# Side-chain swaps in a nanobody against a phage HPr domain

The target is an HPr domain-containing protein from unclassified Caudoviricetes, possibly a single domain of it: MTKYKIHFHTPEEVKAFVEFASQQNYDIDISLNHYTIDAKSIMGIFSLDLSKELIITFHCSDEEAKEFYENFQKLLDN

The starting binder is a nanobody (VHH): QVQLQESGGGLVQAGGSLRLSCAASGSTISNDAVGWYRQAPGKEREFVAAINSNGMTLYADSVKGRFTISRDNAKNTVYLQMNSLKPEDTAVYYCAVNRLGGKPKLYWGQGTQVTVSS

Residues are numbered sequentially along each chain, not by an antibody scheme. The site centres on a target helix bearing I42, M43, F46 and S47, flanked by P11 and K15 of another helix and by Y35 and I37 of a strand. The nanobody meets this largely hydrophobic surface with its three CDR loops and part of its framework.

All structures and binding effects described here are computed, so they are plausible estimates rather than measurements. Each trial makes one or two swaps in the binder and is compared with the running best, initially the starting design.

## Trial 1: V34L and L58V

V34 in CDR1 only grazes target M43, while L58 in CDR2 rests against target P11, K15, I42 and F46. With V34L and L58V, the modelled interaction gets stronger, and both swaps are carried forward.

Both new residues keep the old partners. Binder Y59 and N98 gain backbone hydrogen bonds to target K15 and S47, respectively, although binder D61 now lies near the like-charged target E19. The shorter valine may let the backbone settle closer, but neither swap is tested alone.

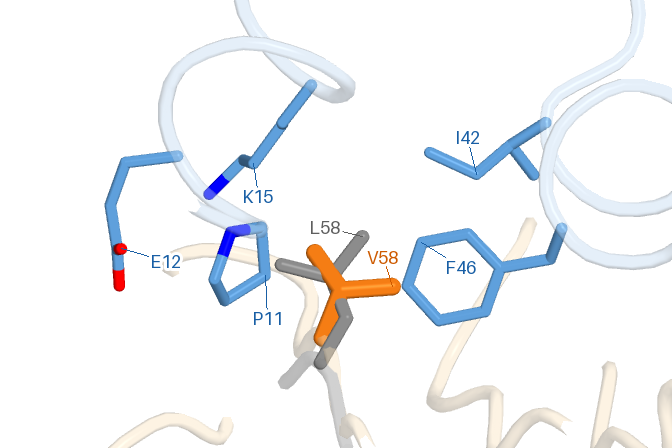
L58V beside target P11, K15, I42 and F46, with the old side chain gray, the new one orange and target residues blue. The close-ups each come from a single predicted structure, whose polar contacts are dashed; the description keeps to bonds found in a majority of the models.

## Trial 2: G35A and Y59F

G35 in CDR1 has marginal contact with target M43, and Y59 in CDR2 hydrogen-bonds to target K15 through its backbone. Together, G35A and Y59F are predicted to be very harmful and are discarded.

F59 keeps the backbone bond, and A35 now presses on target M43. Binder N98 loses its backbone bond to target S47 and bonds to the M43 backbone instead, while binder L100 leaves target L48. The added methyl may crowd the methionine, though the missing tyrosine hydroxyl could also matter.

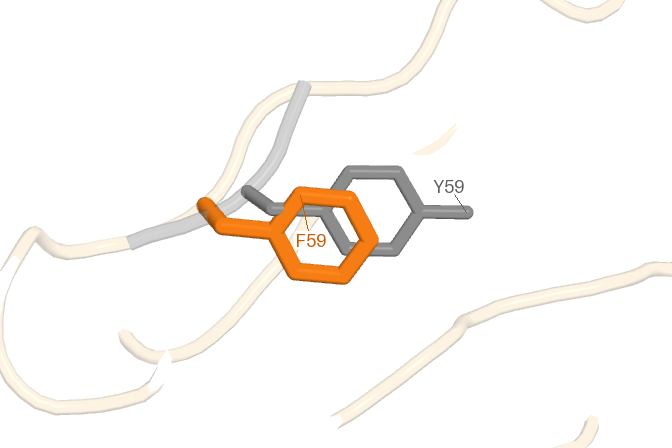
Y59F, with no target residue near enough to be drawn.

## Trial 3: A96P

A96, at the base of CDR3, lies just within reach of target M43. The modelled interface deteriorates sharply with A96P, so alanine stays.

The contacts are unchanged and do not explain this. Proline lacks a backbone NH and restricts the chain, so it may disturb the strand leading into CDR3.

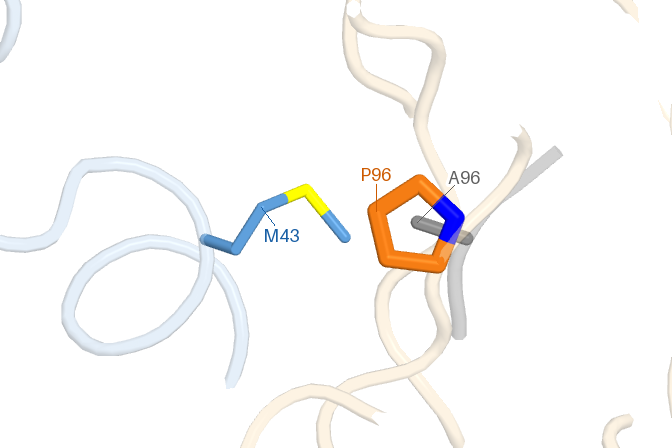
A96P next to target M43.

## Trial 4: P104Y

P104 in CDR3 sits against target I37. P104Y is expected to reduce affinity and is not kept.

The tyrosine retains target I37 and also reaches D38 and S41, but binder L100 loses target L48. Proline's rigidity may hold the loop in a shape worth more than the extra contact.

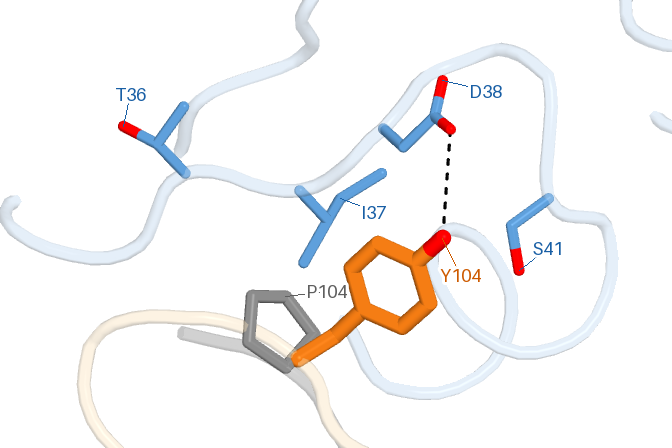
P104Y with target T36, I37, D38 and S41.

## Trial 5: A33Y and T57L

A33 in CDR1 lies against target F46 and S47, whereas T57 in CDR2 only brushes target P11 and F46. After A33Y and T57L, the modelled interaction gets much weaker, and the running best stands.

The binder can no longer be placed reliably, so its contacts are unknown. A tyrosine probably cannot fit where alanine meets the helix, although T57L may contribute.

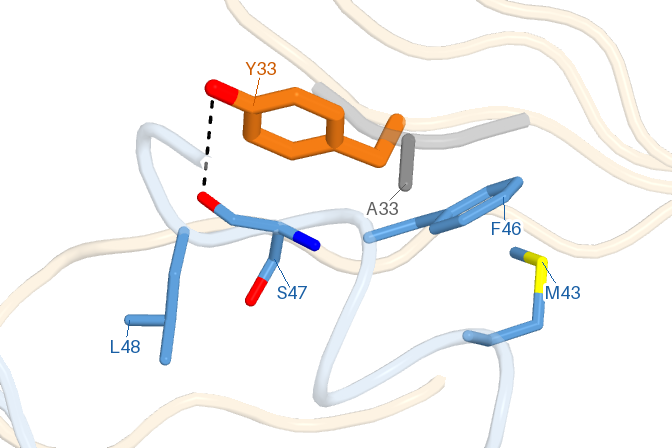
A33Y with target M43, F46, S47 and L48.

## Trial 6: G35L

G35L puts a branched side chain on the CDR1 glycine that skims target M43. The swap is predicted to be severely harmful and is dropped.

No trustworthy arrangement of the complex emerges. Taken with trial 2, this suggests that glycine leaves room that the target's methionine needs.

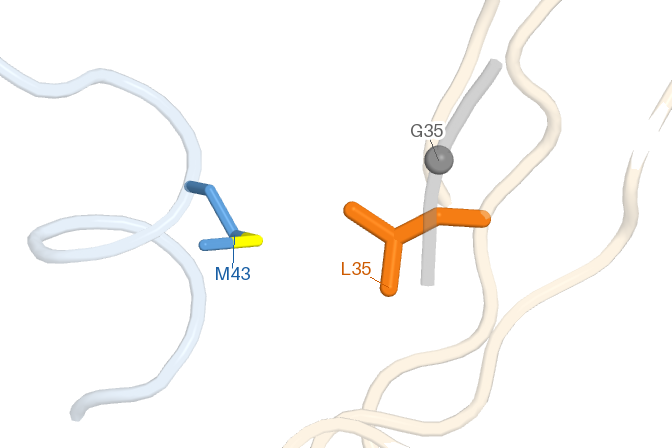
G35L beside target M43.

## Trial 7: N98A

N98 in CDR3 contacts target M43 and hydrogen-bonds to target S47 through both side chain and backbone. With N98A the modelled interface improves, and this becomes the running best.

A98 still touches target M43 but makes neither bond to S47, while binder G101 gains a backbone hydrogen bond to target Y35. A buried amide must give up its water, and its new bonds may not repay that cost. Alanine could also let the loop settle more comfortably.

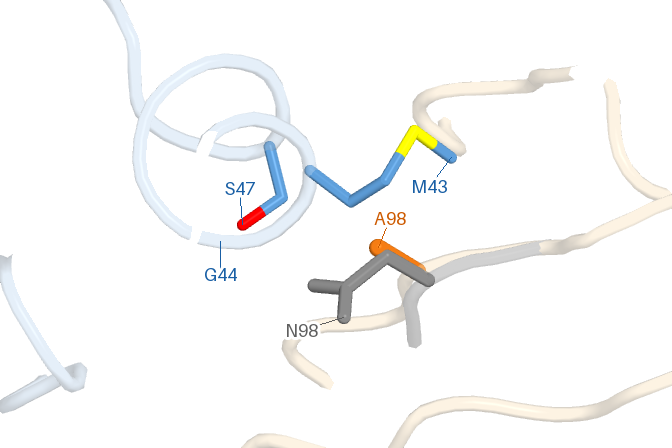
N98A with target M43, G44 and S47.

## Trial 8: A33D

A33D places a carboxylate at the CDR1 position facing target F46 and S47. This is expected to reduce affinity greatly, so A33 remains.

The aspartate keeps both contacts and adds target M43, but probably buries its charge without a compensating partner. As in trial 5, the position appears suited to something small and nonpolar.

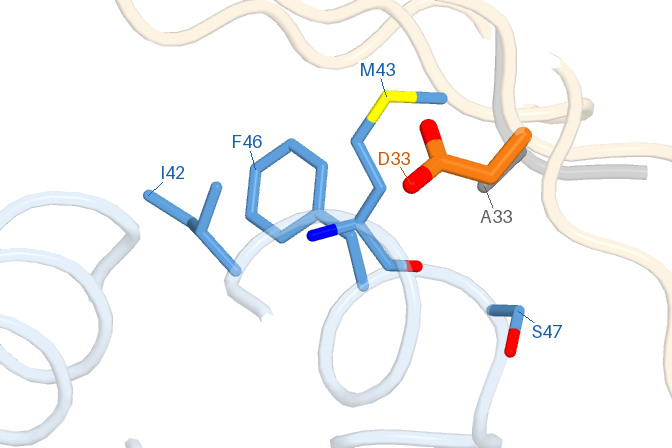
A33D among target I42, M43, F46 and S47.

## Trial 9: A50F and Y59R

In CDR2, A50 touches target F46, and the backbone of Y59 bonds to target K15. A50F with Y59R makes the modelled interaction far weaker, and neither is retained.

The predicted placement is too uncertain to read contacts from. A phenyl ring at position 50 would plausibly compete for space with target F46, and arginine might be repelled by target K15, but the two effects cannot be separated.

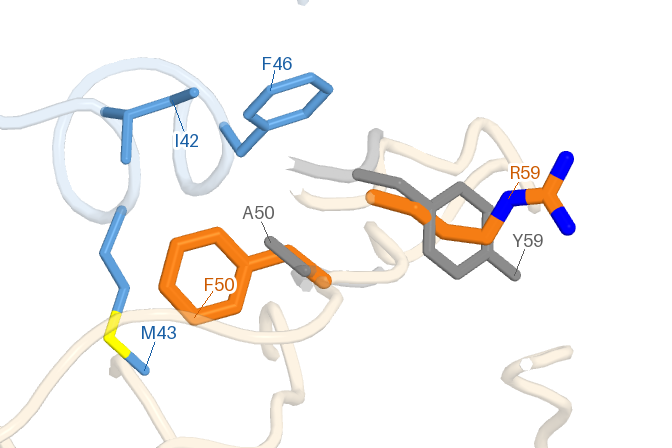
A50F and Y59R with target I42, M43 and F46.

## Trial 10: N52D and L100R

N52 in CDR2 borders target F46, and L100 in CDR3 lies across target Y35, S47 and L48. Under N52D and L100R the modelled interface deteriorates badly, leaving the running best unchanged.

D52 still meets target F46, now setting a charge against the ring. R100 only skirts target S47 and D49, and binder G101 loses its bond to target Y35. Either new charge could be costly on this nonpolar surface.

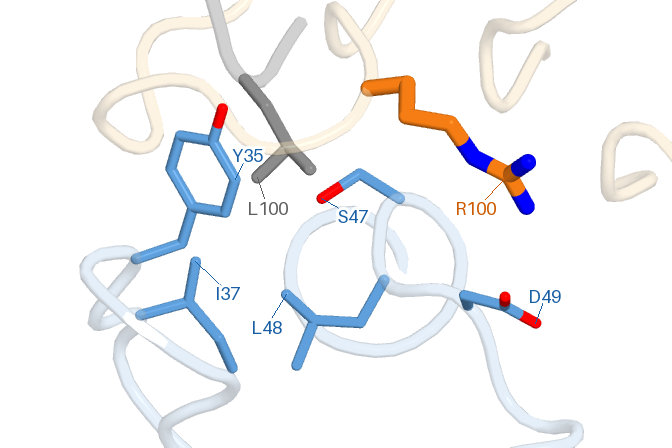
L100R near target Y35, S47, L48 and D49.

## Trial 11: M56W and G102P

M56 in CDR2 contacts target P11 and F46, while G102 in CDR3 hardly reaches target Y35. M56W and G102P are together expected to enhance affinity, and both join the running best.

W56 spreads over target F8, H9, T10, P11, V14, F46 and L50, whereas P102 remains peripheral. Binder V58 loses contact with target K15, and binder G101 loses its bond to target Y35. The broad indole probably fills a hollow that methionine only partly covers, though proline may also help by stiffening CDR3.

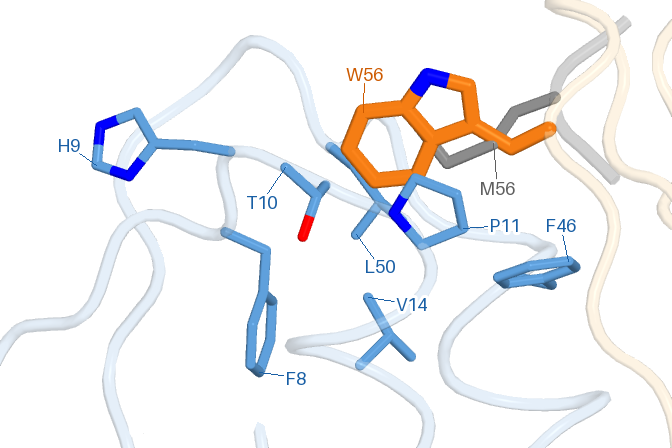
M56W with target F8, H9, T10, P11, V14, F46 and L50.

## Trial 12: I51T and L100R

I51 in CDR2 has only glancing contact with target F46, and L100 now rests on target Y35 and L48. The combination of I51T and L100R is predicted to be harmful and is set aside.

T51 remains marginal. R100 hydrogen-bonds to the backbone of target S47 and touches D49, but gives up Y35 and L48. Both arginine variants lose this hydrophobic packing, which suggests that it matters, although neither isolates the swap.

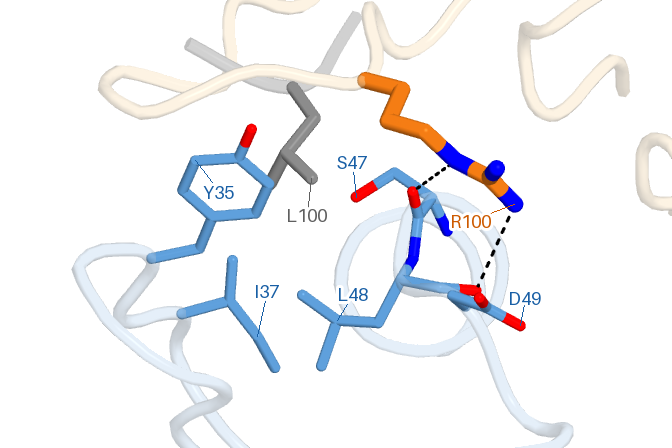
L100R with target Y35, I37, S47, L48 and D49.

## Trial 13: V58F and G101L

V58 in CDR2 nestles against target P11, I42 and F46, and G101 in CDR3 grazes target Y35. The modelled interaction gets weaker with V58F and G101L, so both are dropped.

L101 gains firmer contact with target Y35, while F58 exchanges target P11 for K15. Binder W56 loses target F8, and binder Y59 loses its backbone bond to target K15. The larger ring may wedge this part of CDR2 away from the target.

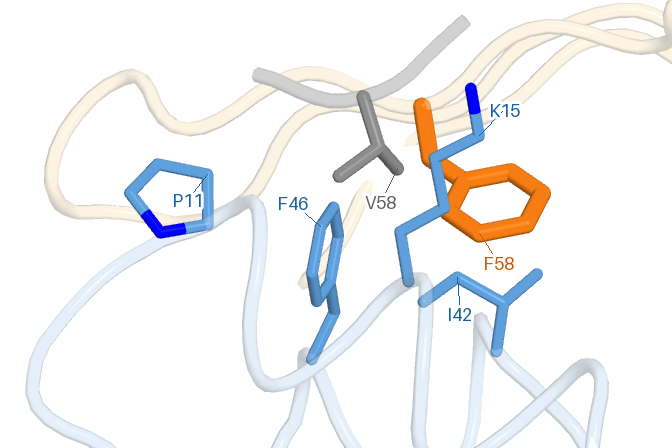
V58F beside target P11, K15, I42 and F46.

## Trial 14: W56L

W56 covers the target stretch from F8 to P11, along with V14, F46 and L50. W56L is expected to reduce affinity, and tryptophan is retained.

Leucine reaches only target P11 and F46, as methionine did, and binder V58 regains target K15. Because binder P102 is unchanged, this trial isolates position 56 and supports the idea that the indole's breadth matters beyond hydrophobicity alone.

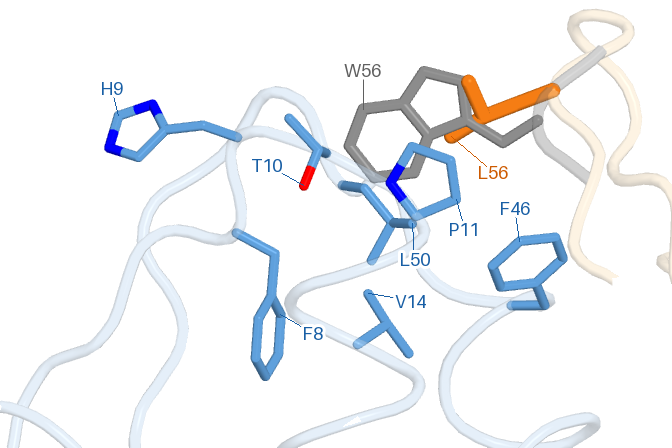
W56L with target F8, H9, T10, P11, V14, F46 and L50.

## Trial 15: L106G

L106, near the end of CDR3, leans on target M43. L106G is predicted to be harmless but brings no clear gain, so the running best keeps leucine.

Glycine makes no consistent contact with the target. The lost packing seems dispensable, perhaps because binder Y37 and A98 still flank target M43.

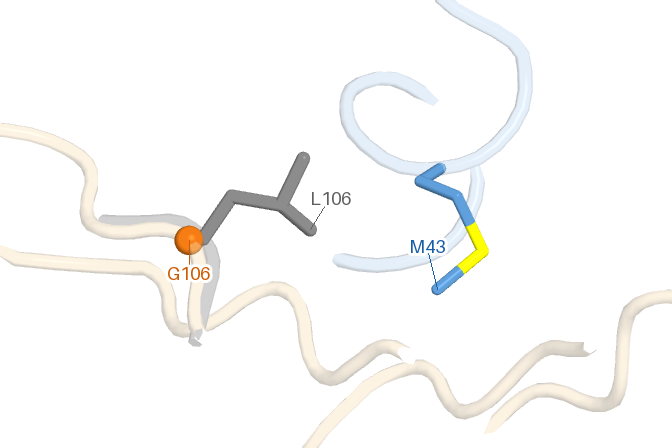
L106G next to target M43.

## Trial 16: N52L

N52L replaces the CDR2 amide beside target F46 with a hydrocarbon side chain. The modelled interface deteriorates greatly, and asparagine stays.

L52 still touches target F46 and binder V58 regains target K15, but binder A33 loses target S47, and binder W56 loses target F8 and V14. Given the aspartate in trial 10, a compact, neutral, polar residue may be needed here to keep its neighbours seated.

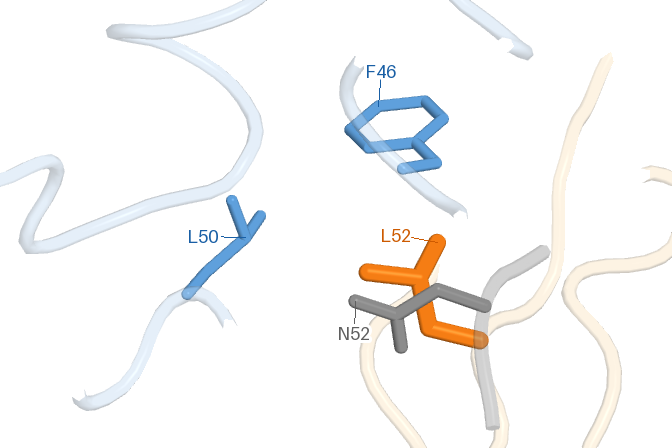
N52L with target F46 and L50.

## Trial 17: I51V and V58F

In CDR2, I51 scarcely meets target F46, while V58 contacts target P11, I42 and F46. With I51V and V58F the modelled interaction gets weaker, and neither is adopted.

V51 stays peripheral. F58 again trades target P11 for K15, and binder Y59 again loses its backbone bond. The same pattern with a different companion swap points to phenylalanine's bulk as the likely cause.

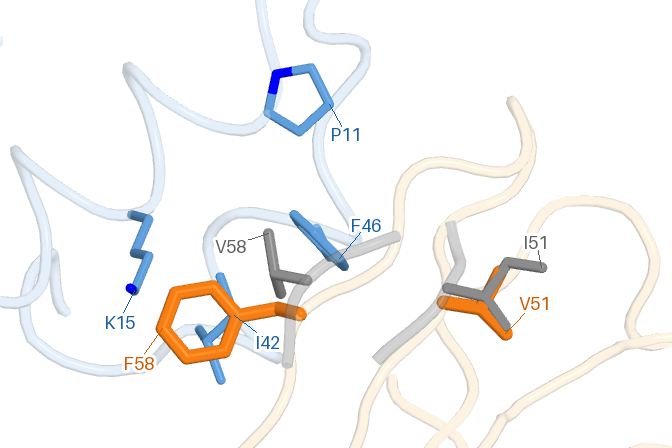
V58F and I51V with target P11, K15, I42 and F46.

## The final design

The overall best comes from trial 11 and carries V34L, M56W, L58V, N98A and G102P. Its interface is confidently predicted, and its modelled interaction is far stronger than that of the starting design.

Its sequence is: QVQLQESGGGLVQAGGSLRLSCAASGSTISNDALGWYRQAPGKEREFVAAINSNGWTVYADSVKGRFTISRDNAKNTVYLQMNSLKPEDTAVYYCAVARLGPKPKLYWGQGTQVTVSS

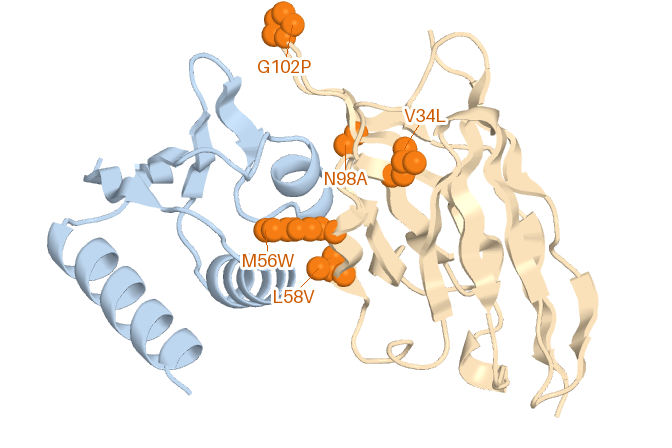
The whole final complex, with the target pale blue, the binder pale orange and side chains that differ from the start as orange spheres.

## What this target wants from a binder

The predictions favor a close, mostly nonpolar fit around target I42, M43 and F46. Small binder residues A33, G35, A50 and A98 appear to make room for this helix, with neutral N52 beside it. Binder framework residues Y37 and F47 add packing, and D61 forms a salt bridge with target K15, though none of these three is varied.

On one flank, the predictions favor a broad aromatic at binder position 56 and a compact aliphatic at 58, compatible with the backbone bond from binder Y59 to target K15. On the other, they favor leucine at 100 against target Y35 and L48, and proline at 104 against target I37. The side chain at 106 appears optional.

They disfavor bulk at binder positions 33, 35 and probably 50 and 58, charge at 33 and probably 52 and 100, leucine at 52, and proline at 96. Added contacts are not enough in themselves: the modelled interface does best with small residues over the central helix and a large one where the target has room for it.